The site on the alphaproteobacterial GTP-binding protein Era posed a mixed chemical problem. A helix displayed charged side chains right beside a methionine and a phenylalanine, while a neighbouring strand offered both nonpolar surface and polar backbone groups. A binder had to cover the greasy parts without leaving the polar ones buried and unpaired.

The target sequence was: MSRIASEFWVKAYLKTLLLRGISAFVTSRGDDQAGAILIKLVPLDGTSTLYQKGLDLDTGAPTWTVFAQGDESEVDAMIARQRSFDPDLWVLEVENPLNDAHLIDP

The starting nanobody was: EVQLVESGGGLVQAGGSLRLSCAASGFSISSNIMDWYRQAPGKQRVVVASITSSGELRYSNSVKGRFTISRDNAKNTVYLQMNSLKPEDTAVYYCAAWVQEGGLLVKIYWGQGTQVTVSS

Structure prediction before any mutation:
Amino acid sequence: MSRIASEFWVKAYLKTLLLRGISAFVTSRGDDQAGAILIKLVPLDGTSTLYQKGLDLDTGAPTWTVFAQGDESEVDAMIARQRSFDPDLWVLEVENPLNDAHLIDP
Amino acid sequence: EVQLVESGGGLVQAGGSLRLSCAASGFSISSNIMDWYRQAPGKQRVVVASITSSGELRYSNSVKGRFTISRDNAKNTVYLQMNSLKPEDTAVYYCAAWVQEGGLLVKIYWGQGTQVTVSS
């Protein structure tokens, strides 16, 4: 798969959201080249969904998977947990009442 | 109902070892992320070790090489083997489970904690 630098991917993704009028930002900056990326979706109803890159079990291709979903406080606890294990981790927050992160290919 | 019960804590001299156990009921540990957290006096509760459903292991830098998380799926029990203990490992240790409840909802459950005290 393409080895796009993490910083470049993040900037491209945030630009796609900006063009849609969706508020999004980096809450924790990771390693520019190879940092893993978590995406926190906040529909502003007290819940949240956290996405992580995984593998499609049928094809083996990289895909976004739901890592955690529930009350925003519980998702935030999971983010803190992941940052404890991986200091190079990027964390993005996407605020969209329609509950759609408009994920692009990882 | 989900329950987590820790045991195996105690007083140990620096350089010593302890093995913690976390007996789980109400869910299968083999299908869920299982963590050990610790909370030192006056500090926040932080994760120190994790095992995923696929068996992937992770450790915080402060315990890597000294602590080993493992599980026995038949006993529905998670373990933390703690070697080369240091006074800074003194804390209440908590077992935690990230349990999927309906659809994609994930909720964290906590045990009551077990005290580990490492004397110099």

Numbering runs sequentially along each chain rather than by an antibody scheme. All structures and binding outcomes here were predictions, untested by experiment.

At the start, the nanobody's Asp35 formed a salt bridge with Era's Arg81, and its Ser50 hydrogen-bonded to the same arginine. Binder residues Val47, Ser50 and Arg58 gathered around Era's Phe85. In CDR3, Trp98 lay against the helix, while Leu104 and Val106 met the strand. Each step was made on the working design, the best so far, and compared with it.

The first step, Ser50 to Asp in CDR2, was predicted to weaken binding severely. Serine had engaged both Arg81 and Phe85 of Era, whereas the aspartate variant could not be placed reliably. An acid near an arginine looks attractive, but a second carboxylate may have been costly to bury where Asp35 already supplied one.

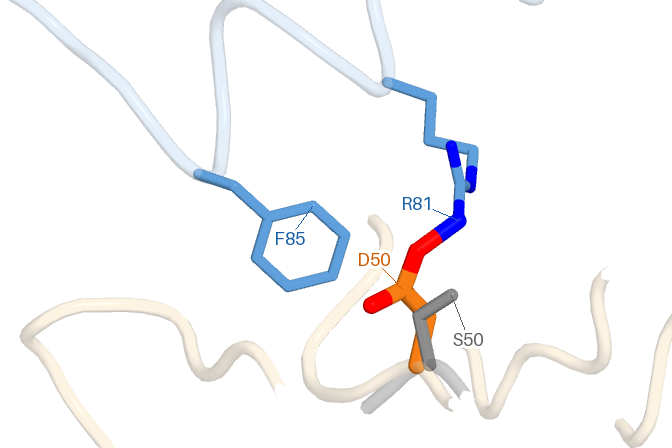
Ser50 to Asp, with the old side chain in gray, the new one in orange, and Era's Arg81 and Phe85 in blue. Here and below, any dashes link polar atoms that lie close in one sampled model; only those that persist from model to model count as bonds in the text.

Leu105 to Asn in CDR3 came out ahead in the prediction and was kept. Leucine had only grazed Era's Gln69 and Gly70, while asparagine settled against Gly70. A polar amide probably suited this spot better than a hydrophobic group with little to cover.

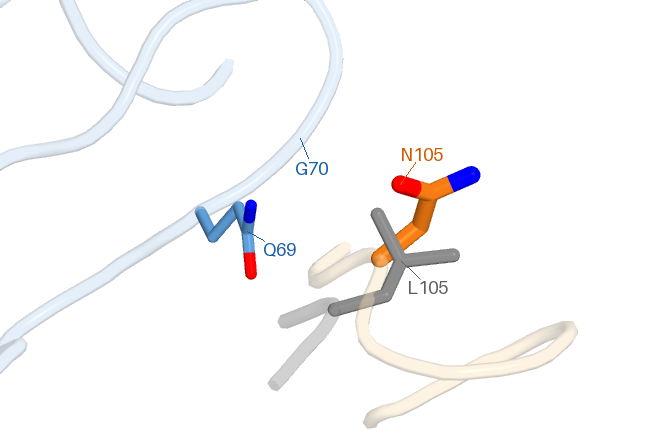
Leu105 to Asn, beside Era's Gln69 and Gly70.

With Ile108 to Arg, predicted binding was stronger, and the mutation joined the working design. Both residues hydrogen-bonded to Era's Glu74 through their backbone, so the contacts did not explain the gain. A positive charge near that glutamate may have helped, although no salt bridge appeared.

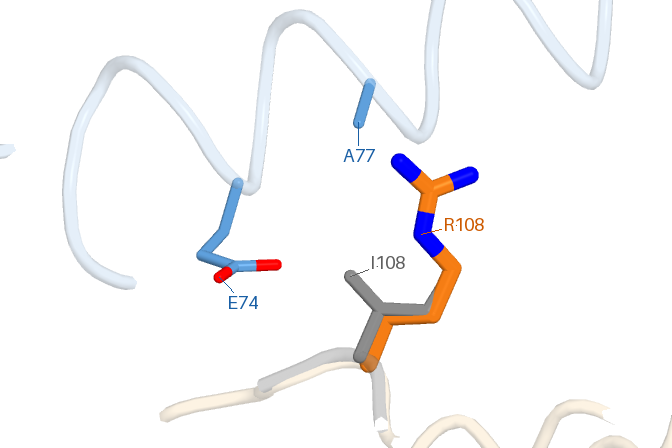
Ile108 to Arg, with Era's Glu74 and Ala77.

Gln100 to Phe was predicted to improve binding and was also carried forward. Glutamine had made no lasting contact, but the phenyl ring rested on Era's Ala68. A large, flat side chain plausibly reached nonpolar surface that the amide had left uncovered.

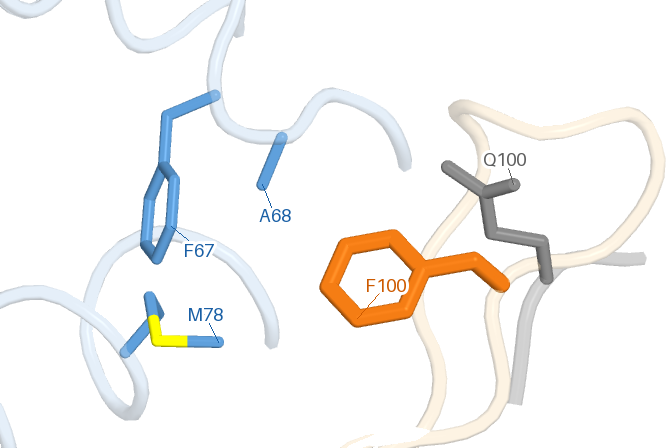
Gln100 to Phe, near Era's Phe67, Ala68 and Met78.

Gly103 to Leu underperformed in silico, so glycine stayed. Neither residue touched the target consistently, leaving no direct explanation at the interface. Losing glycine's backbone freedom may have altered the loop's preferred shape.

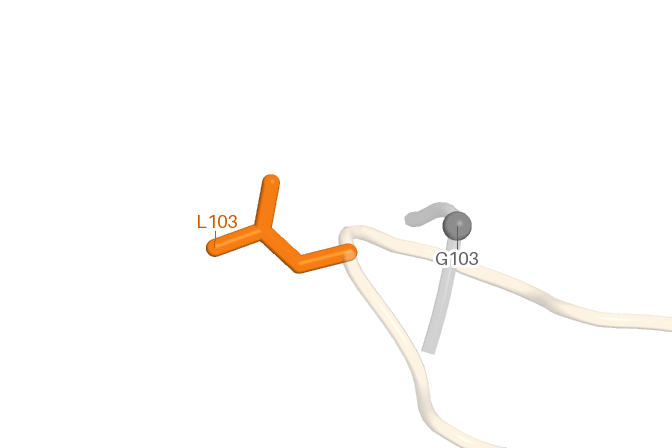
Gly103 to Leu, with no target residue close enough to be drawn.

Changing Lys107 to Tyr was predicted to impair binding, and the mutation was dropped. Lysine had lain against Era's Glu74, which tyrosine scarcely reached. A flexible, positively charged chain was presumably a better neighbour for the acid than a rigid, neutral ring.

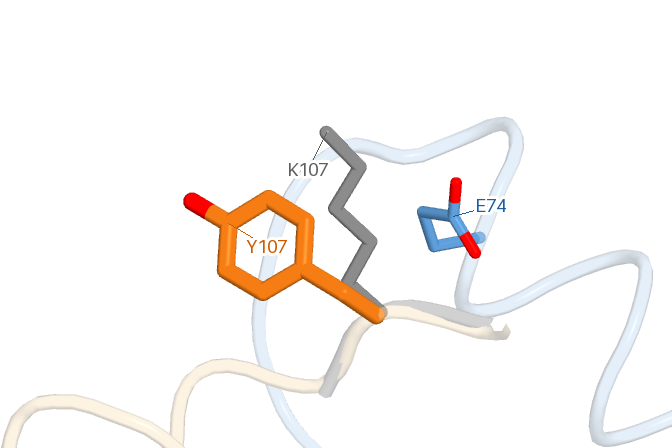
Lys107 to Tyr, with Era's Glu74.

Arg58 to Ser in CDR2 left predicted binding essentially unchanged. Serine contacted Era's Phe85 as arginine had, suggesting that neither length nor charge mattered much here. The working design retained arginine.

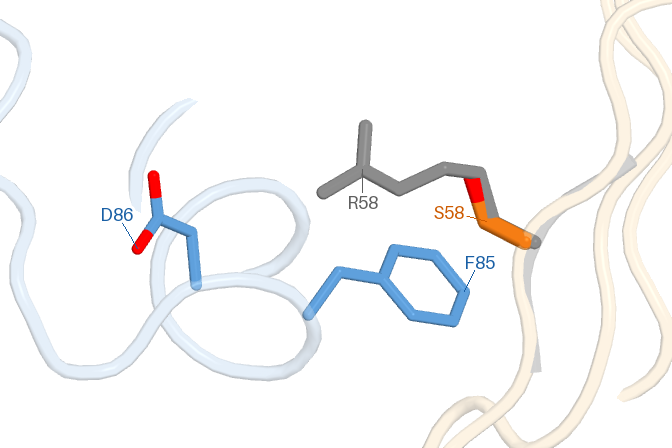
Arg58 to Ser, alongside Era's Phe85 and Asp86.

The next step combined Glu101 to Asp with Gly103 to Leu, and the pair outperformed the working design in silico. Both were kept. Position 101 had no stable target contact before or after, but the Leu103 backbone now hydrogen-bonded to Era's Gln69, and the binder's Ile33 met Era's Phe67. Since Leu103 alone had been unfavourable, the shorter acid apparently helped in its presence, perhaps by letting the loop settle differently. Asp101 was never tried alone.

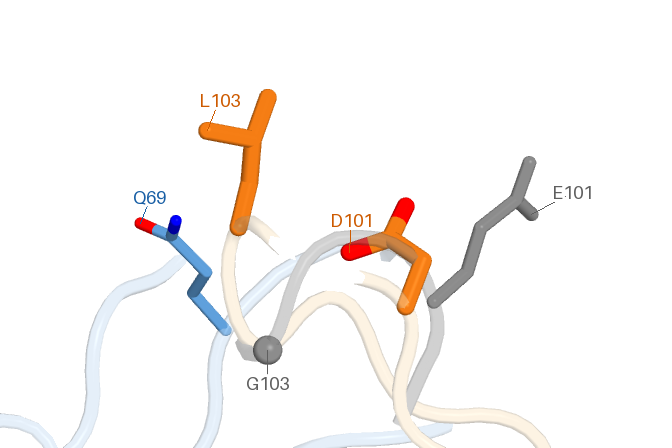
Glu101 to Asp and Gly103 to Leu, with Era's Gln69 and the old binder laid onto the new pose.

Leu103 to Ser came out about level in the prediction, and leucine remained. The hydrogen bond to Era's Gln69 survived, as a backbone interaction can when the side chain changes. The binder's Ile33 lost contact with Era's Phe67 at no evident cost.

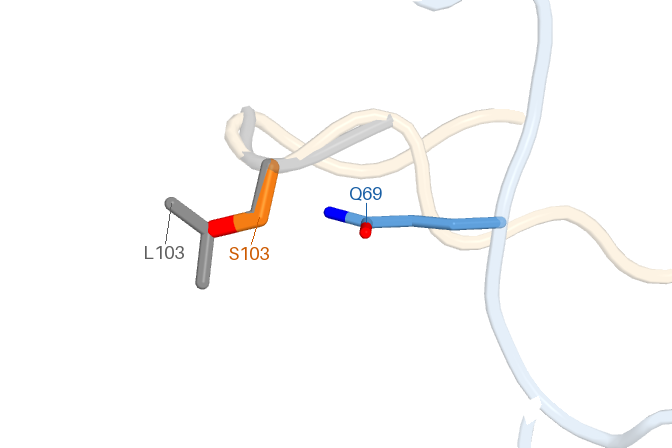
Leu103 to Ser, next to Era's Gln69.

Predicted binding was far weaker after Asp35 to Gln in CDR1, which was discarded. Aspartate had sat against Era's Arg81 in a salt bridge, and with glutamine no dependable binding mode emerged. The longer, neutral amide could not balance the arginine's charge, which suggested that this ion pair anchored the interface.

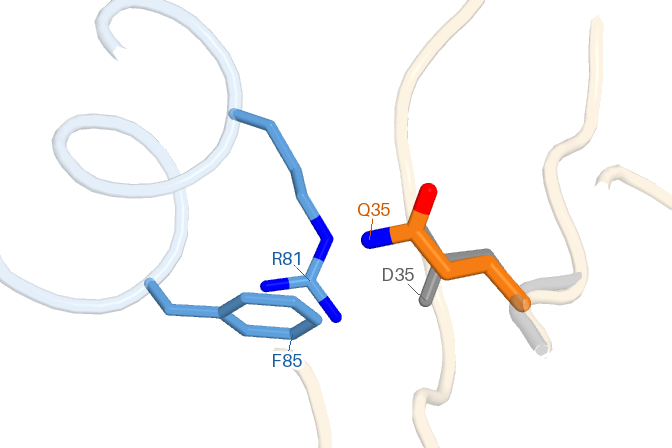
Asp35 to Gln, with the variant laid onto the earlier design's pose beside Era's Arg81 and Phe85.

Together, Arg58 to Gln and Trp98 to Phe made little difference to predicted binding and were not adopted. Glutamine still touched Era's Phe85, and phenylalanine covered Era's Ala77, Met78 and Arg81 as tryptophan had. The binder's Ile33 traded Era's Phe67 for Met78, while its Phe100 and Val106 gained contacts with Era's Met78 and Glu74, respectively. The smaller ring seemed adequate in this pairing, possibly because its neighbours closed in around it.

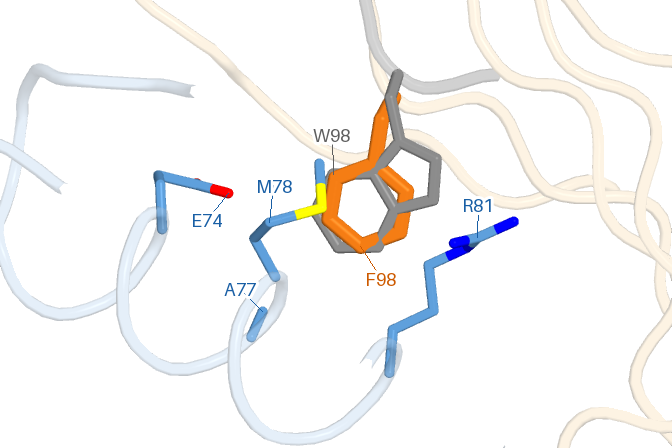
Trp98 to Phe, facing Era's Glu74, Ala77, Met78 and Arg81.

Asn105 to Phe came out far behind in the prediction and was set aside. Asparagine by now only brushed Era's Gln69 and Gly70. The ring pressed against both, but the binder's Lys107 lost its contact with Era's Glu74. Taken with the earlier leucine, this suggested that hydrophobic bulk was unwelcome here even when it made closer contact.

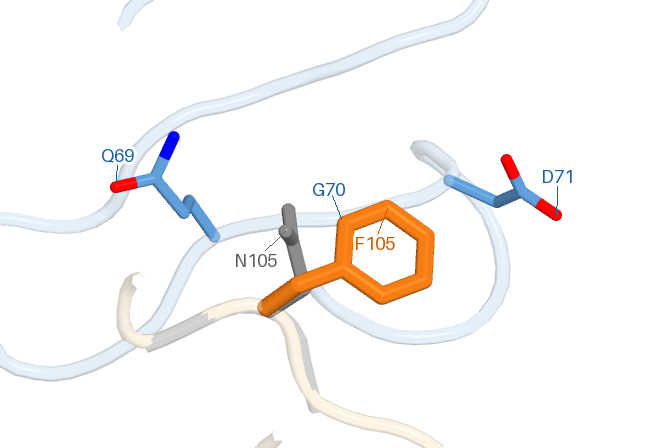
Asn105 to Phe, with Era's Gln69, Gly70 and Asp71.

Replacing Trp98 with Lys was predicted to impair binding greatly, so tryptophan stayed. Its ring had spanned Era's Ala77, Met78 and Arg81, whereas the lysine variant had no convincing placement. Lysine lacked the flat face shared by tryptophan and phenylalanine, and probably brought a repelling charge toward Arg81.

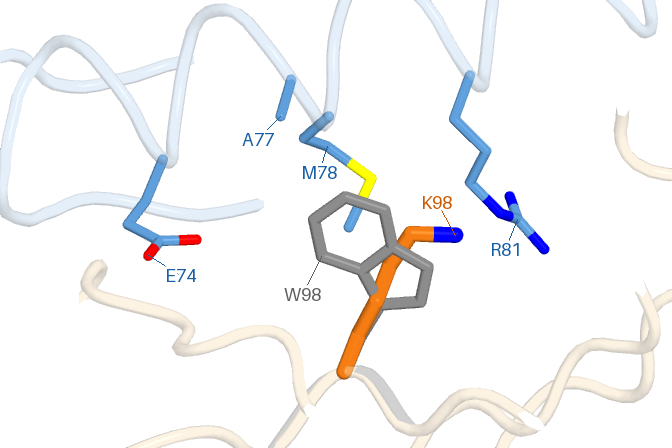
Trp98 to Lys, with the variant laid onto the earlier design's pose near Era's Glu74, Ala77, Met78 and Arg81.

When Val106 to Leu was paired with Arg108 to Val, predicted binding was much weaker, and neither was kept. Leu106 preserved the contact with Era's Ala68 and the backbone pairing with Gln69, and also reached Glu74 and Met78. Val108 retained the backbone bond to Glu74. However, the binder's Ile33 and Lys107 parted from Era's Phe67 and Glu74, respectively. Crowding at 106 or the lost charge at 108 could have been responsible, but this step did not separate them.

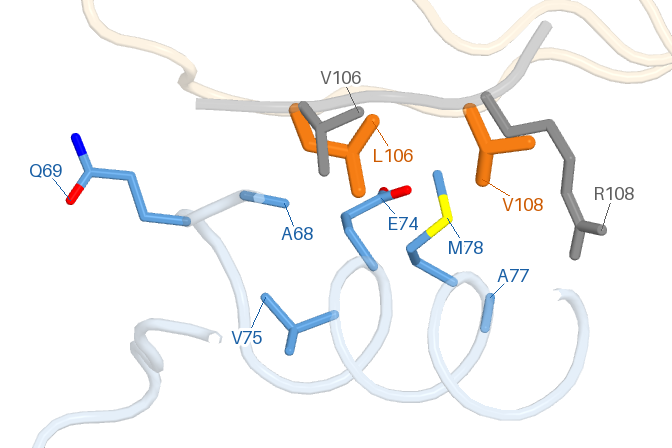
Val106 to Leu and Arg108 to Val, with Era residues including Ala68, Gln69, Glu74 and Met78.

Ser50 to Ile underperformed by a wide margin in silico and was rejected. Isoleucine touched Era's Arg81 and Phe85 but lost the hydrogen bond to the arginine, and the binder's Ile33 left Era's Phe67. With aspartate also disfavoured, the position appeared to need a small, neutral hydrogen-bonding group.

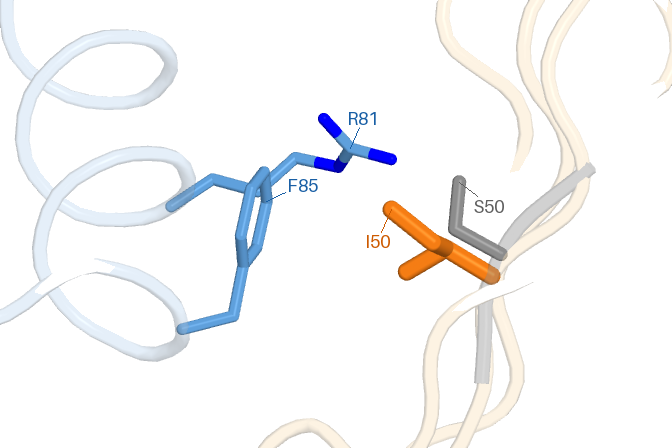
Ser50 to Ile, beside Era's Arg81 and Phe85.

Leu104 to Trp was predicted to weaken binding, and leucine was retained. Both residues rested on Era's Val66 and paired backbone to backbone with its Gln69. With tryptophan, though, the binder's Ile33 and Lys107 lost their respective contacts with Era's Phe67 and Glu74. The bulky indole may have shifted how the nanobody sat.

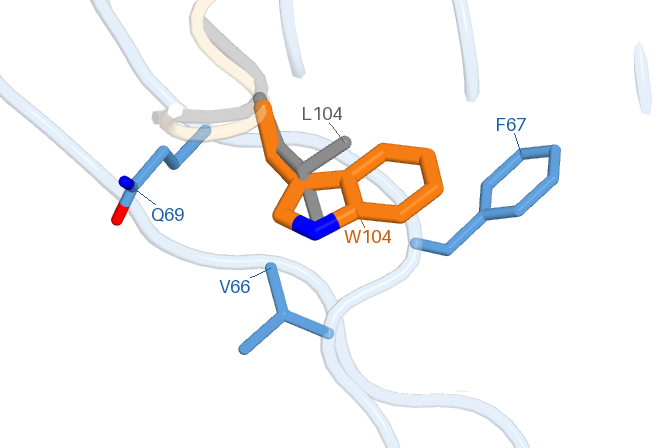
Leu104 to Trp, with Era's Val66, Phe67 and Gln69.

The best design overall was the one reached at the eighth step, carrying Gln100 to Phe, Glu101 to Asp, Gly103 to Leu, Leu105 to Asn and Ile108 to Arg, all in CDR3. Its predicted binding was far stronger than that of the starting nanobody, and its interface was modelled with confidence.

Its sequence was: EVQLVESGGGLVQAGGSLRLSCAASGFSISSNIMDWYRQAPGKQRVVVASITSSGELRYSNSVKGRFTISRDNAKNTVYLQMNSLKPEDTAVYYCAAWVFDGLLNVKRYWGQGTQVTVSS

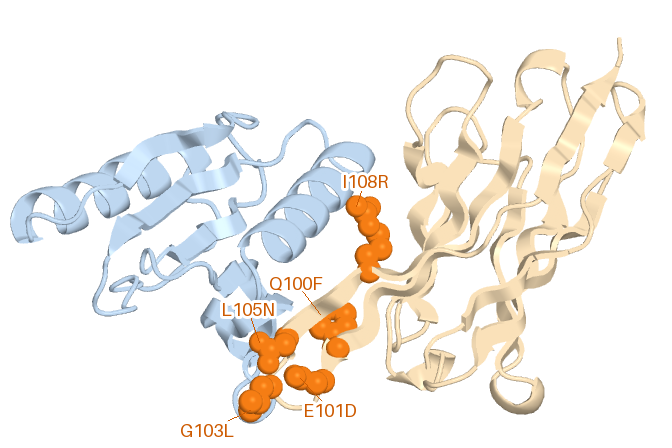
The whole final complex, with Era in pale blue, the nanobody in pale orange, and side chains that differ from the start as orange spheres.

On the helix, the predictions favored a binder built around Era's Arg81, with aspartate at 35 for the salt bridge, serine at 50 for the hydrogen bond, and an aromatic ring at 98 that also covered Era's Ala77 and Met78. Binder position 58, beside Era's Phe85, was more forgiving. Along the strand, they favored backbone hydrogen bonds from binder positions 103, 104 and 106 to Era's Gln69, with Leu104 on Era's Val66, and Phe100 and Val106 on its Ala68. The loop fared best with a small polar residue at 105, positive side chains at 107 and 108 near Era's Glu74, and Asp101 accompanying Leu103. The changes to avoid were removing the charge at 35, enlarging or charging 50, placing lysine at 98, and adding aromatic bulk at 104, 105 or 107.